The starting design is a 91-residue minibinder that lays two helices along a helical face of its target, a CsbD-like domain-containing protein from Pseudomonadota.

Target sequence, possibly one domain of the protein: MNKDQVKGAAKDFGGKIQEEVGKLTGSKEQQAKGLKNQAQGKVQEHVGDLEENVKDATDAVKEAMKP

Starting binder: PSTEERAEEFVRALRRAIRALRRNLAGSSSSARRADIRADLAELDRPRRRLIRLNLRSLRALEAKAAVAPSPRTERQIAFTRRKIRELRAL

Co-folded model of the target and the binder:
Amino acid sequence: MNKDQVKGAAKDFGGKIQEEVGKLTGSKEQQAKGLKNQAQGKVQEHVGDLEENVKDATDAVKEAMKP
Amino acid sequence: PSTEERAEEFVRALRRAIRALRRNLAGSSSSARRADIRADLAELDRPRRRLIRLNLRSLRALEAKAAVAPSPRTERQIAFTRRKIRELRAL
Repeated sequence: MNKDQVKGAAKDFGGKIQEEVGKLTGSKEQQAKGLKNQAQGKVQEHVGDLEENVKDATDAVKEAMKP
Repeated sequence: PSTEERAEEFVRALRRAIRALRRNLAGSSSSARRADIRADLAELDRPRRRLIRLNLRSLRALEAKAAVAPSPRTERQIAFTRRKIRELRAL
């Protein structure tokens, strides 16, 4: 697990708490900001994984094309 | 969770957030609140576009691999990647 995955997980968790507080207080604005932060956290966590997958696919093509 | 399961989670999370923001926008007559909601939507647009670009890079690499070394696994990866791009563009 790399730094981007840790930061993403923390943002996702904080956003989940913000969403739940918004539900308890009846604030649709706070709920939506919590959902936004969760989405940003999950995207950040996954971008790291996806960048690794893109690198792996690119390396595989290079290996297949070696003389 | 698998890479595919995580990919489903982030699309679902983006969809939930965008839908909630759009509902709040439709229900707000305040100019300041509408501007804040639009700023939040814009904040989600950058990560969405980044994911599209990364998936397009992956798709091009997979297509090149399929041209050199065809396999059913590579074709499944291509189909999955194309579906993610469509889903992200539809948000």

On the binder's first helix, F10, A13, L14, A17 and L21 cover the target from A32 to H46. On the second, D36, D40 and E43 pair with the target's K33 and K36, and a largely nonpolar stripe continues along target V43, L50, V54 and V61. All structures here, and all verdicts on binding, are computed rather than measured. Each candidate is built from and compared with the incumbent, the best design so far.

The first candidate is F10A, on the first helix, where the phenylalanine rests against target K42, V43 and H46. Predicted affinity rises, and this becomes the incumbent. Alanine keeps K42 and V43 but gives up H46, while binder A7 now meets H46 and binder T3 reaches target D49. Removing the ring probably lets this end of the helix settle closer.

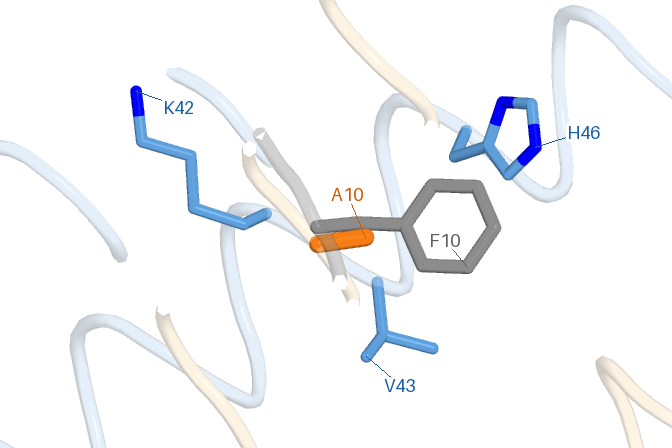
F10A with target K42, V43 and H46, showing the old side chain in gray, the new one in orange and the target's residues in blue. Dashes in these pictures mark polar contacts in a single prediction; the text counts only contacts that most of the models share.

D40E lengthens a second-helix acid that forms salt bridges with target K33 and K36. The candidate ranks about the same, so the incumbent stays. Glutamate keeps both bridges, though binder D36 loses its own to K33, and binder E43 and L54 lose contacts with target Q40 and E51, respectively. The flexible lysines seem able to meet either acid.

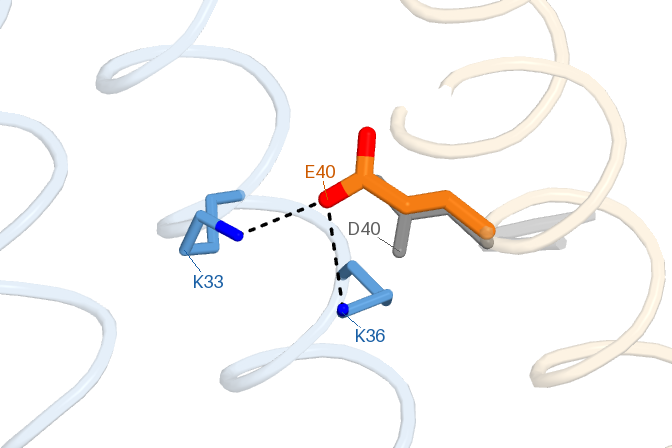
D40E beside target K33 and K36.

T3I/R49Q changes a threonine lying against target D49 and a second-helix arginine with no lasting target contact. The calculation has no real preference, and neither swap is kept. I3 touches target H46, D49 and N53, Q49 remains out of contact, and binder R33 picks up target E29. The wider reach of isoleucine may be worth little because these neighbors are polar.

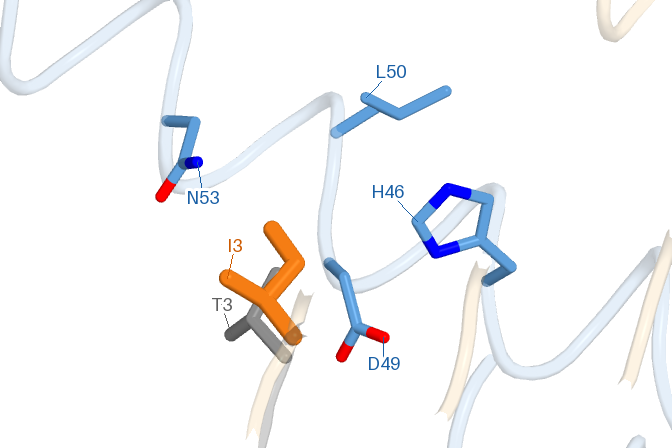
T3I with target H46, D49, L50 and N53.

A7G/S58Y removes a first-helix methyl group that touches target H46 and replaces a second-helix serine that only grazes target V54. The pair is predicted to bind more tightly, and both swaps are carried forward. Y58 lies across target L50, N53 and V54, G7 hardly reaches H46, and binder T3 gains a hydrogen bond to N53. Covering nonpolar surface with the ring is a plausible explanation, but neither swap is made alone, so the credit cannot be assigned.

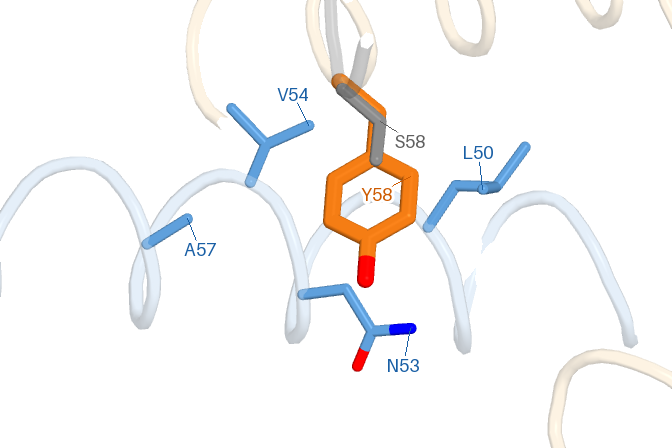
S58Y with target L50, N53, V54 and A57.

R16F puts a ring in place of a first-helix arginine that pairs with target E19 and leans on L35. Predicted affinity holds steady, and arginine stays. The salt bridge goes and F16 only brushes L35, while binder R6 and A10 lose packing against target D49 and K42, respectively. The E19 pairing apparently contributes little, as is common for salt bridges exposed to water.

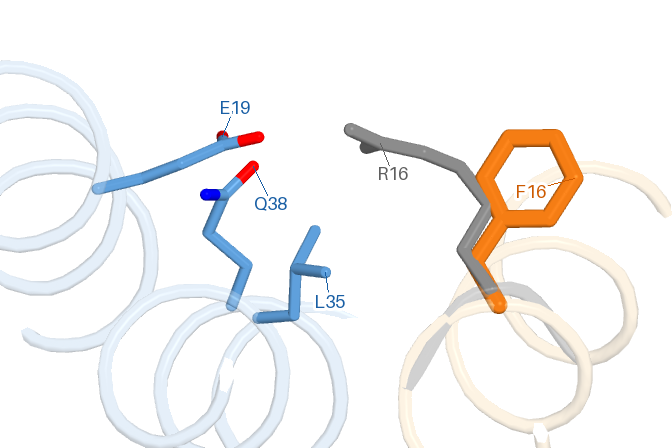
R16F near target E19, L35 and Q38.

L54F enlarges a second-helix leucine that sits against target V47, L50 and E51. The calculation favors it, making it the new incumbent. Phenylalanine touches the same residues, and farther along binder V68 meets target V61. Meanwhile binder R50 loses its salt bridge to E51, and binder R6 and N55 stop packing against target D49 and L50. The ring may fit this patch better than leucine, but the contacts alone do not explain the gain.

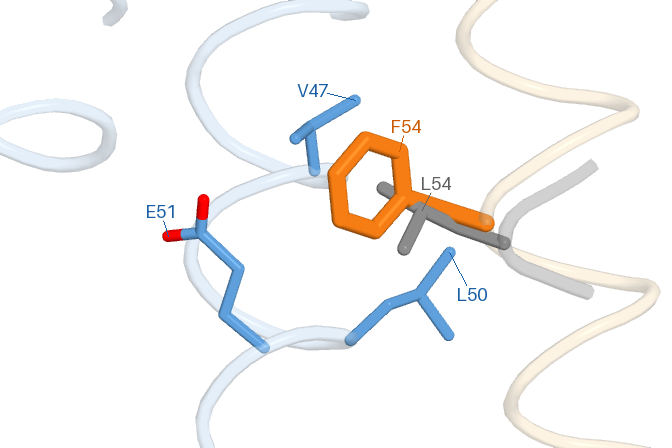
L54F against target V47, L50 and E51.

P47A replaces a proline within the second helix that touches target V43. The two designs rank about level, and proline is retained. Alanine keeps that contact, binder A10 also meets V43, and binder K65 reaches target A57. Alanine usually suits a helix better, but this backbone seems to accommodate either residue.

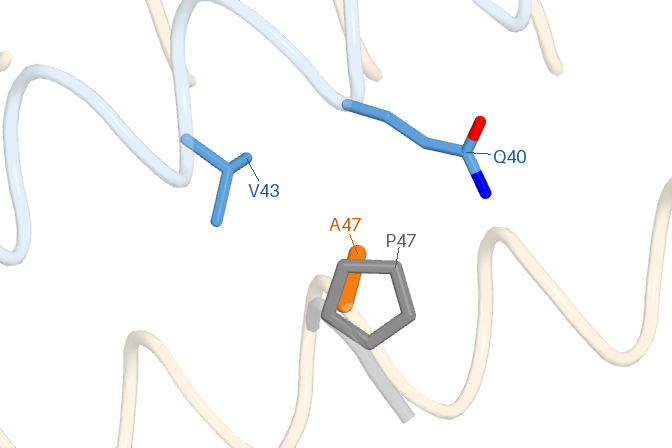
P47A with target Q40 and V43.

R57V shortens a second-helix arginine that just skims target V54. There is no appreciable change by the score, so the swap is dropped. Valine does make proper contact with V54, while binder R33 stops packing against target E29. Position 57 may be too peripheral for a small nonpolar contact to matter.

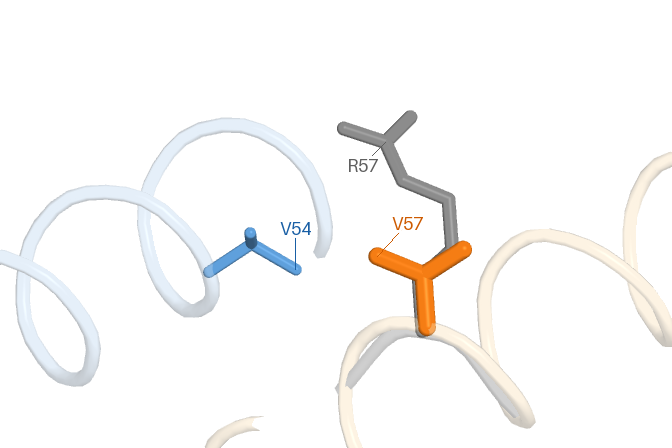
R57V next to target V54.

A10P/L14F alters neighboring turns of the first helix, where A10 touches target K42 and L14 covers target A39 and V43. This candidate is predicted to bind more weakly and is set aside. P10 adds target H46, whereas F14 keeps V43 but loses A39. New packing appears at target A32, L35 and L50, but binder R6 loses packing against target E45 and binder R50 its salt bridge to target D4. Proline could strain the helix, or the larger ring could crowd the interface, and the paired swaps leave the cause open.

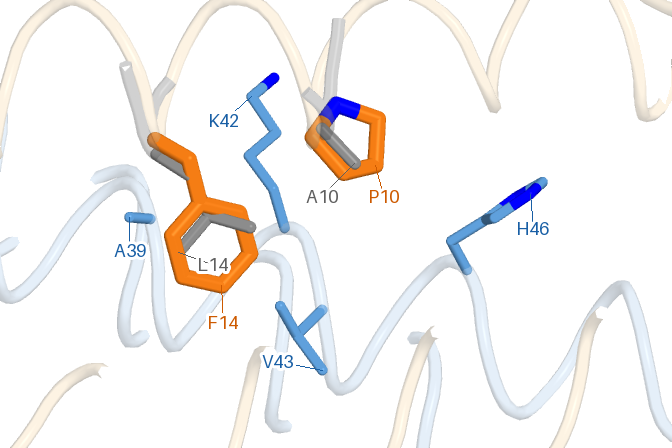
A10P/L14F with target A39, K42, V43 and H46.

D40E comes up again on the present incumbent, whose aspartate still bridges target K33 and K36. Predicted affinity is essentially unchanged, and aspartate remains. As before, glutamate holds both lysines while binder D36 loses K33, which suggests that extra length offers no net benefit here.

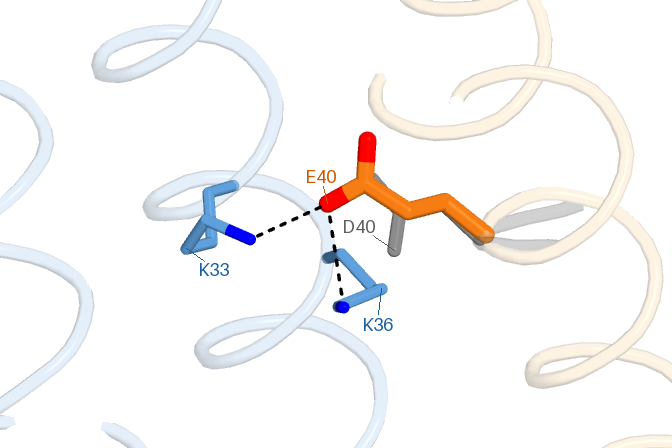
D40E with the target lysines K33 and K36.

F54I trades the ring lying on target V47, L50 and E51 for a branched aliphatic chain. It ranks alongside the incumbent, which keeps F54. Isoleucine covers the same residues, binder R50 regains its bridge to E51, and binder A10 touches target V43. Aromaticity therefore seems unnecessary, although the contacts do not reveal why isoleucine matches phenylalanine when leucine falls short.

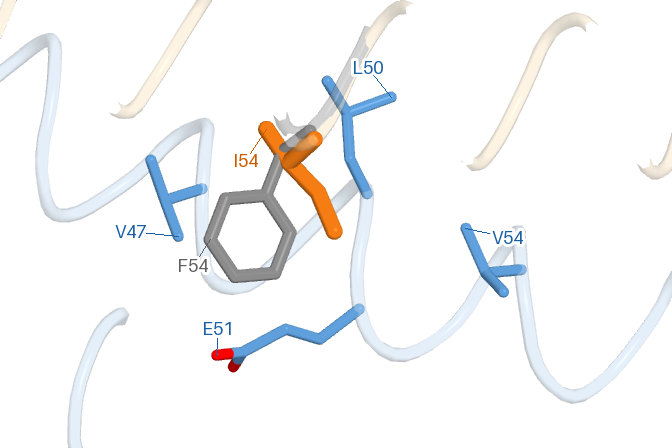
F54I with target V47, L50, E51 and V54.

N24Q extends a first-helix amide that rests on target K28 and hydrogen-bonds to its backbone. The calculation rates the two about equally, leaving asparagine in place. Glutamine reproduces both interactions, so the site appears to have room for an extra methylene.

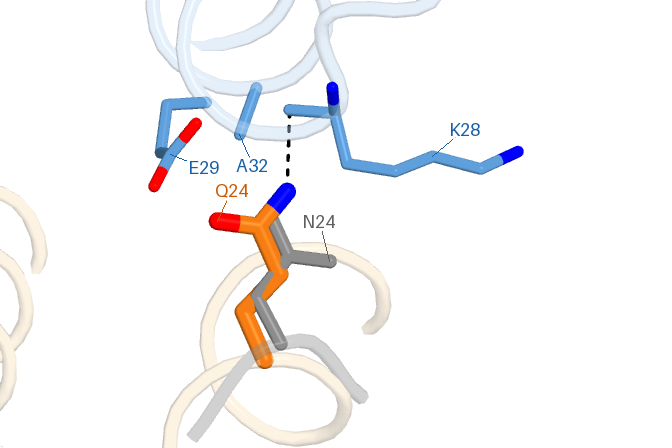
N24Q near target K28, E29 and A32.

Y58F takes the hydroxyl off the tyrosine spanning target L50, N53 and V54. Predicted binding is preserved, and the incumbent stands. Phenylalanine covers the same residues, with binder R33 losing its packing against target E29 far away. The hydroxyl is evidently dispensable, presumably because the contact is mostly nonpolar.

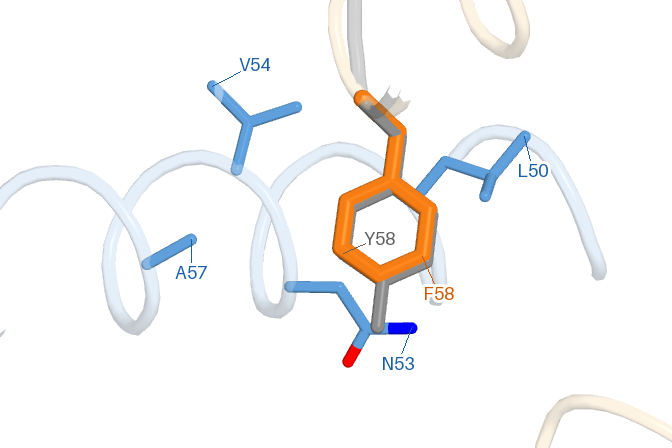
Y58F with target L50, N53, V54 and A57.

L44Q makes a polar residue of a second-helix leucine that lies against target K36. The result is a near tie, and the swap is not adopted. Glutamine still touches K36 and adds a hydrogen bond to target Q40, while binder E9 loses its salt bridge to target K42. The new bond may only repay the cost of taking the amide out of water.

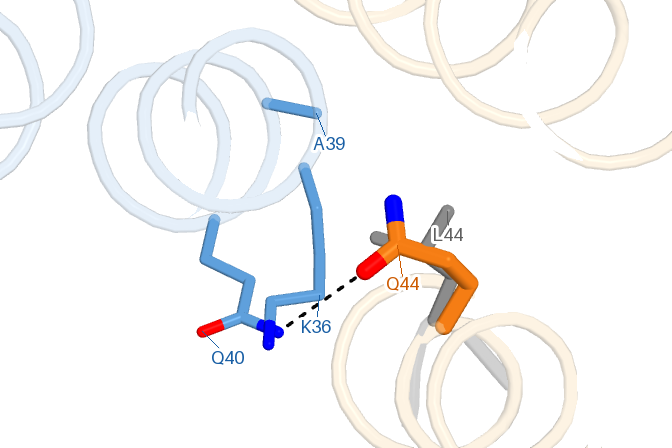
L44Q with target K36, A39 and Q40.

A20V adds bulk to a first-helix alanine that scarcely reaches target A32 and L35. Predicted affinity hardly moves, so alanine stays. Valine and binder R16 both settle against L35, but binder N24 loses its hydrogen bond and packing with target K28. The gain on one turn may be cancelled by the loss on the next.

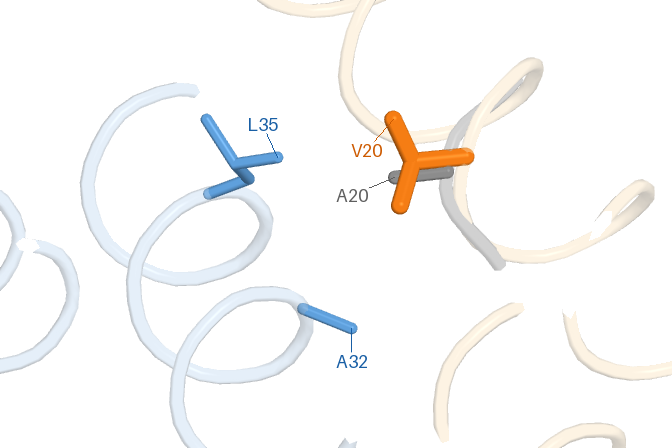
A20V beside target A32 and L35.

P47A/Y58L changes both the proline on target V43 and the tyrosine on target L50, N53 and V54. The combination is neither favored nor disfavored by the calculation, and it is not carried forward. A47 keeps V43, while L58 holds N53 and V54 but misses L50. Binder A10 and K65 gain the same contacts as with P47A alone, while binder T3 loses its bond to N53 and binder N24 its packing against target K28. In this pairing at least, a smaller hydrophobe seems adequate at position 58.

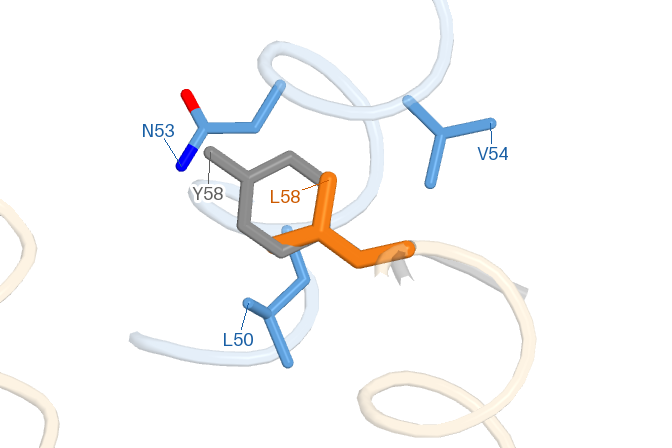
Y58L with target L50, N53 and V54.

A10L enlarges the first-helix alanine that touches target K42. Predicted affinity falls sharply, and the incumbent keeps alanine. Leucine reaches target H46 as well as K42, and binder E43 loses packing against target K36, changes too modest to explain such a drop. Since the original phenylalanine also ranks below alanine, the likely reason is that bulk here props the helices apart.

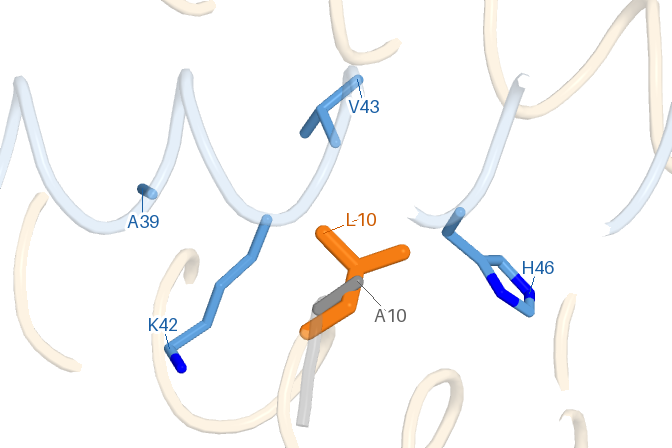
A10L with target A39, K42, V43 and H46.

R16L/Y58F replaces the arginine paired with target E19 and the tyrosine covering target L50, N53 and V54. The candidate is comparable by the score, and neither swap is taken up. L16 gives up the bridge and only grazes target L35, F58 keeps the tyrosine's partners, and binder A10 meets target V43. This agrees with the earlier signs that neither the bridge nor the hydroxyl matters much.

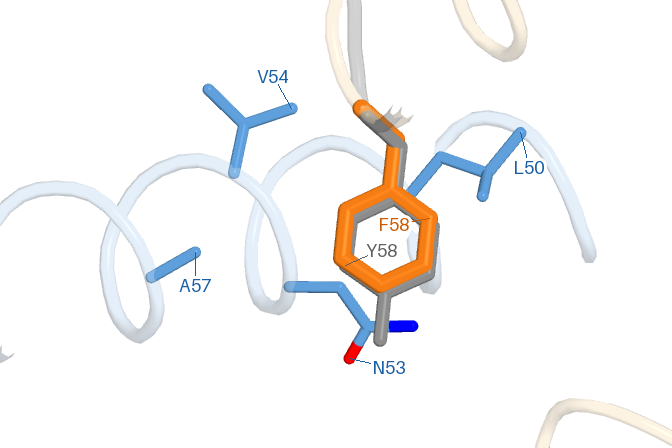
Y58F, from R16L/Y58F, with target L50, N53, V54 and A57.

The best design overall is A7G/F10A/L54F/S58Y, which ranks far better than the start and has a confidently predicted interface.

Its sequence: PSTEERGEEAVRALRRAIRALRRNLAGSSSSARRADIRADLAELDRPRRRLIRFNLRYLRALEAKAAVAPSPRTERQIAFTRRKIRELRAL

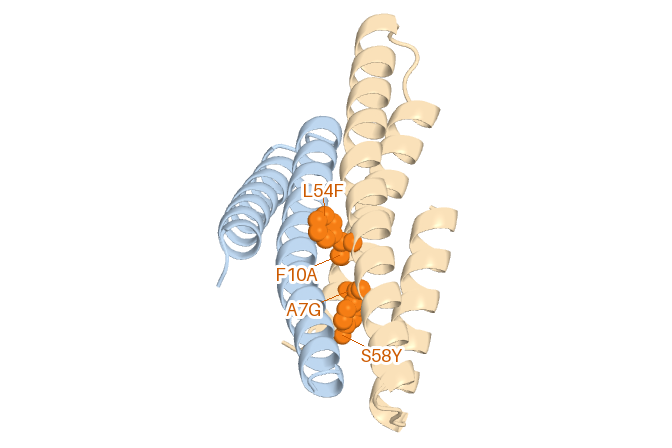
The whole final complex, with the target in pale blue, the binder in pale orange and the side chains that differ from the start as orange spheres.

Against this target, the predictions favor a small side chain at binder position 10, opposite target K42, V43 and H46. Alanine ranks above phenylalanine and far above leucine, so avoid bulk there, and avoid A10P/L14F too. Along target V47, L50 and V54, they favor substantial hydrophobes: phenylalanine or isoleucine at binder position 54, and tyrosine or phenylalanine at 58, where leucine also serves alongside P47A. The predicted gain at 58 is seen only together with glycine at 7.

The rest of the modelled interface includes binder A13, L14, A17 and L21 on the target's nonpolar stripe from A32 to V43, binder R6 pairing with target E45 and D49, and acids at binder positions 36, 40 and 43 facing target K33 and K36. These features persist, though their necessity is untested, and either acid works at 40. The swaps tried at binder positions 3, 16, 20, 24, 44, 47, 49 and 57 leave predicted affinity about level, even when they add a contact.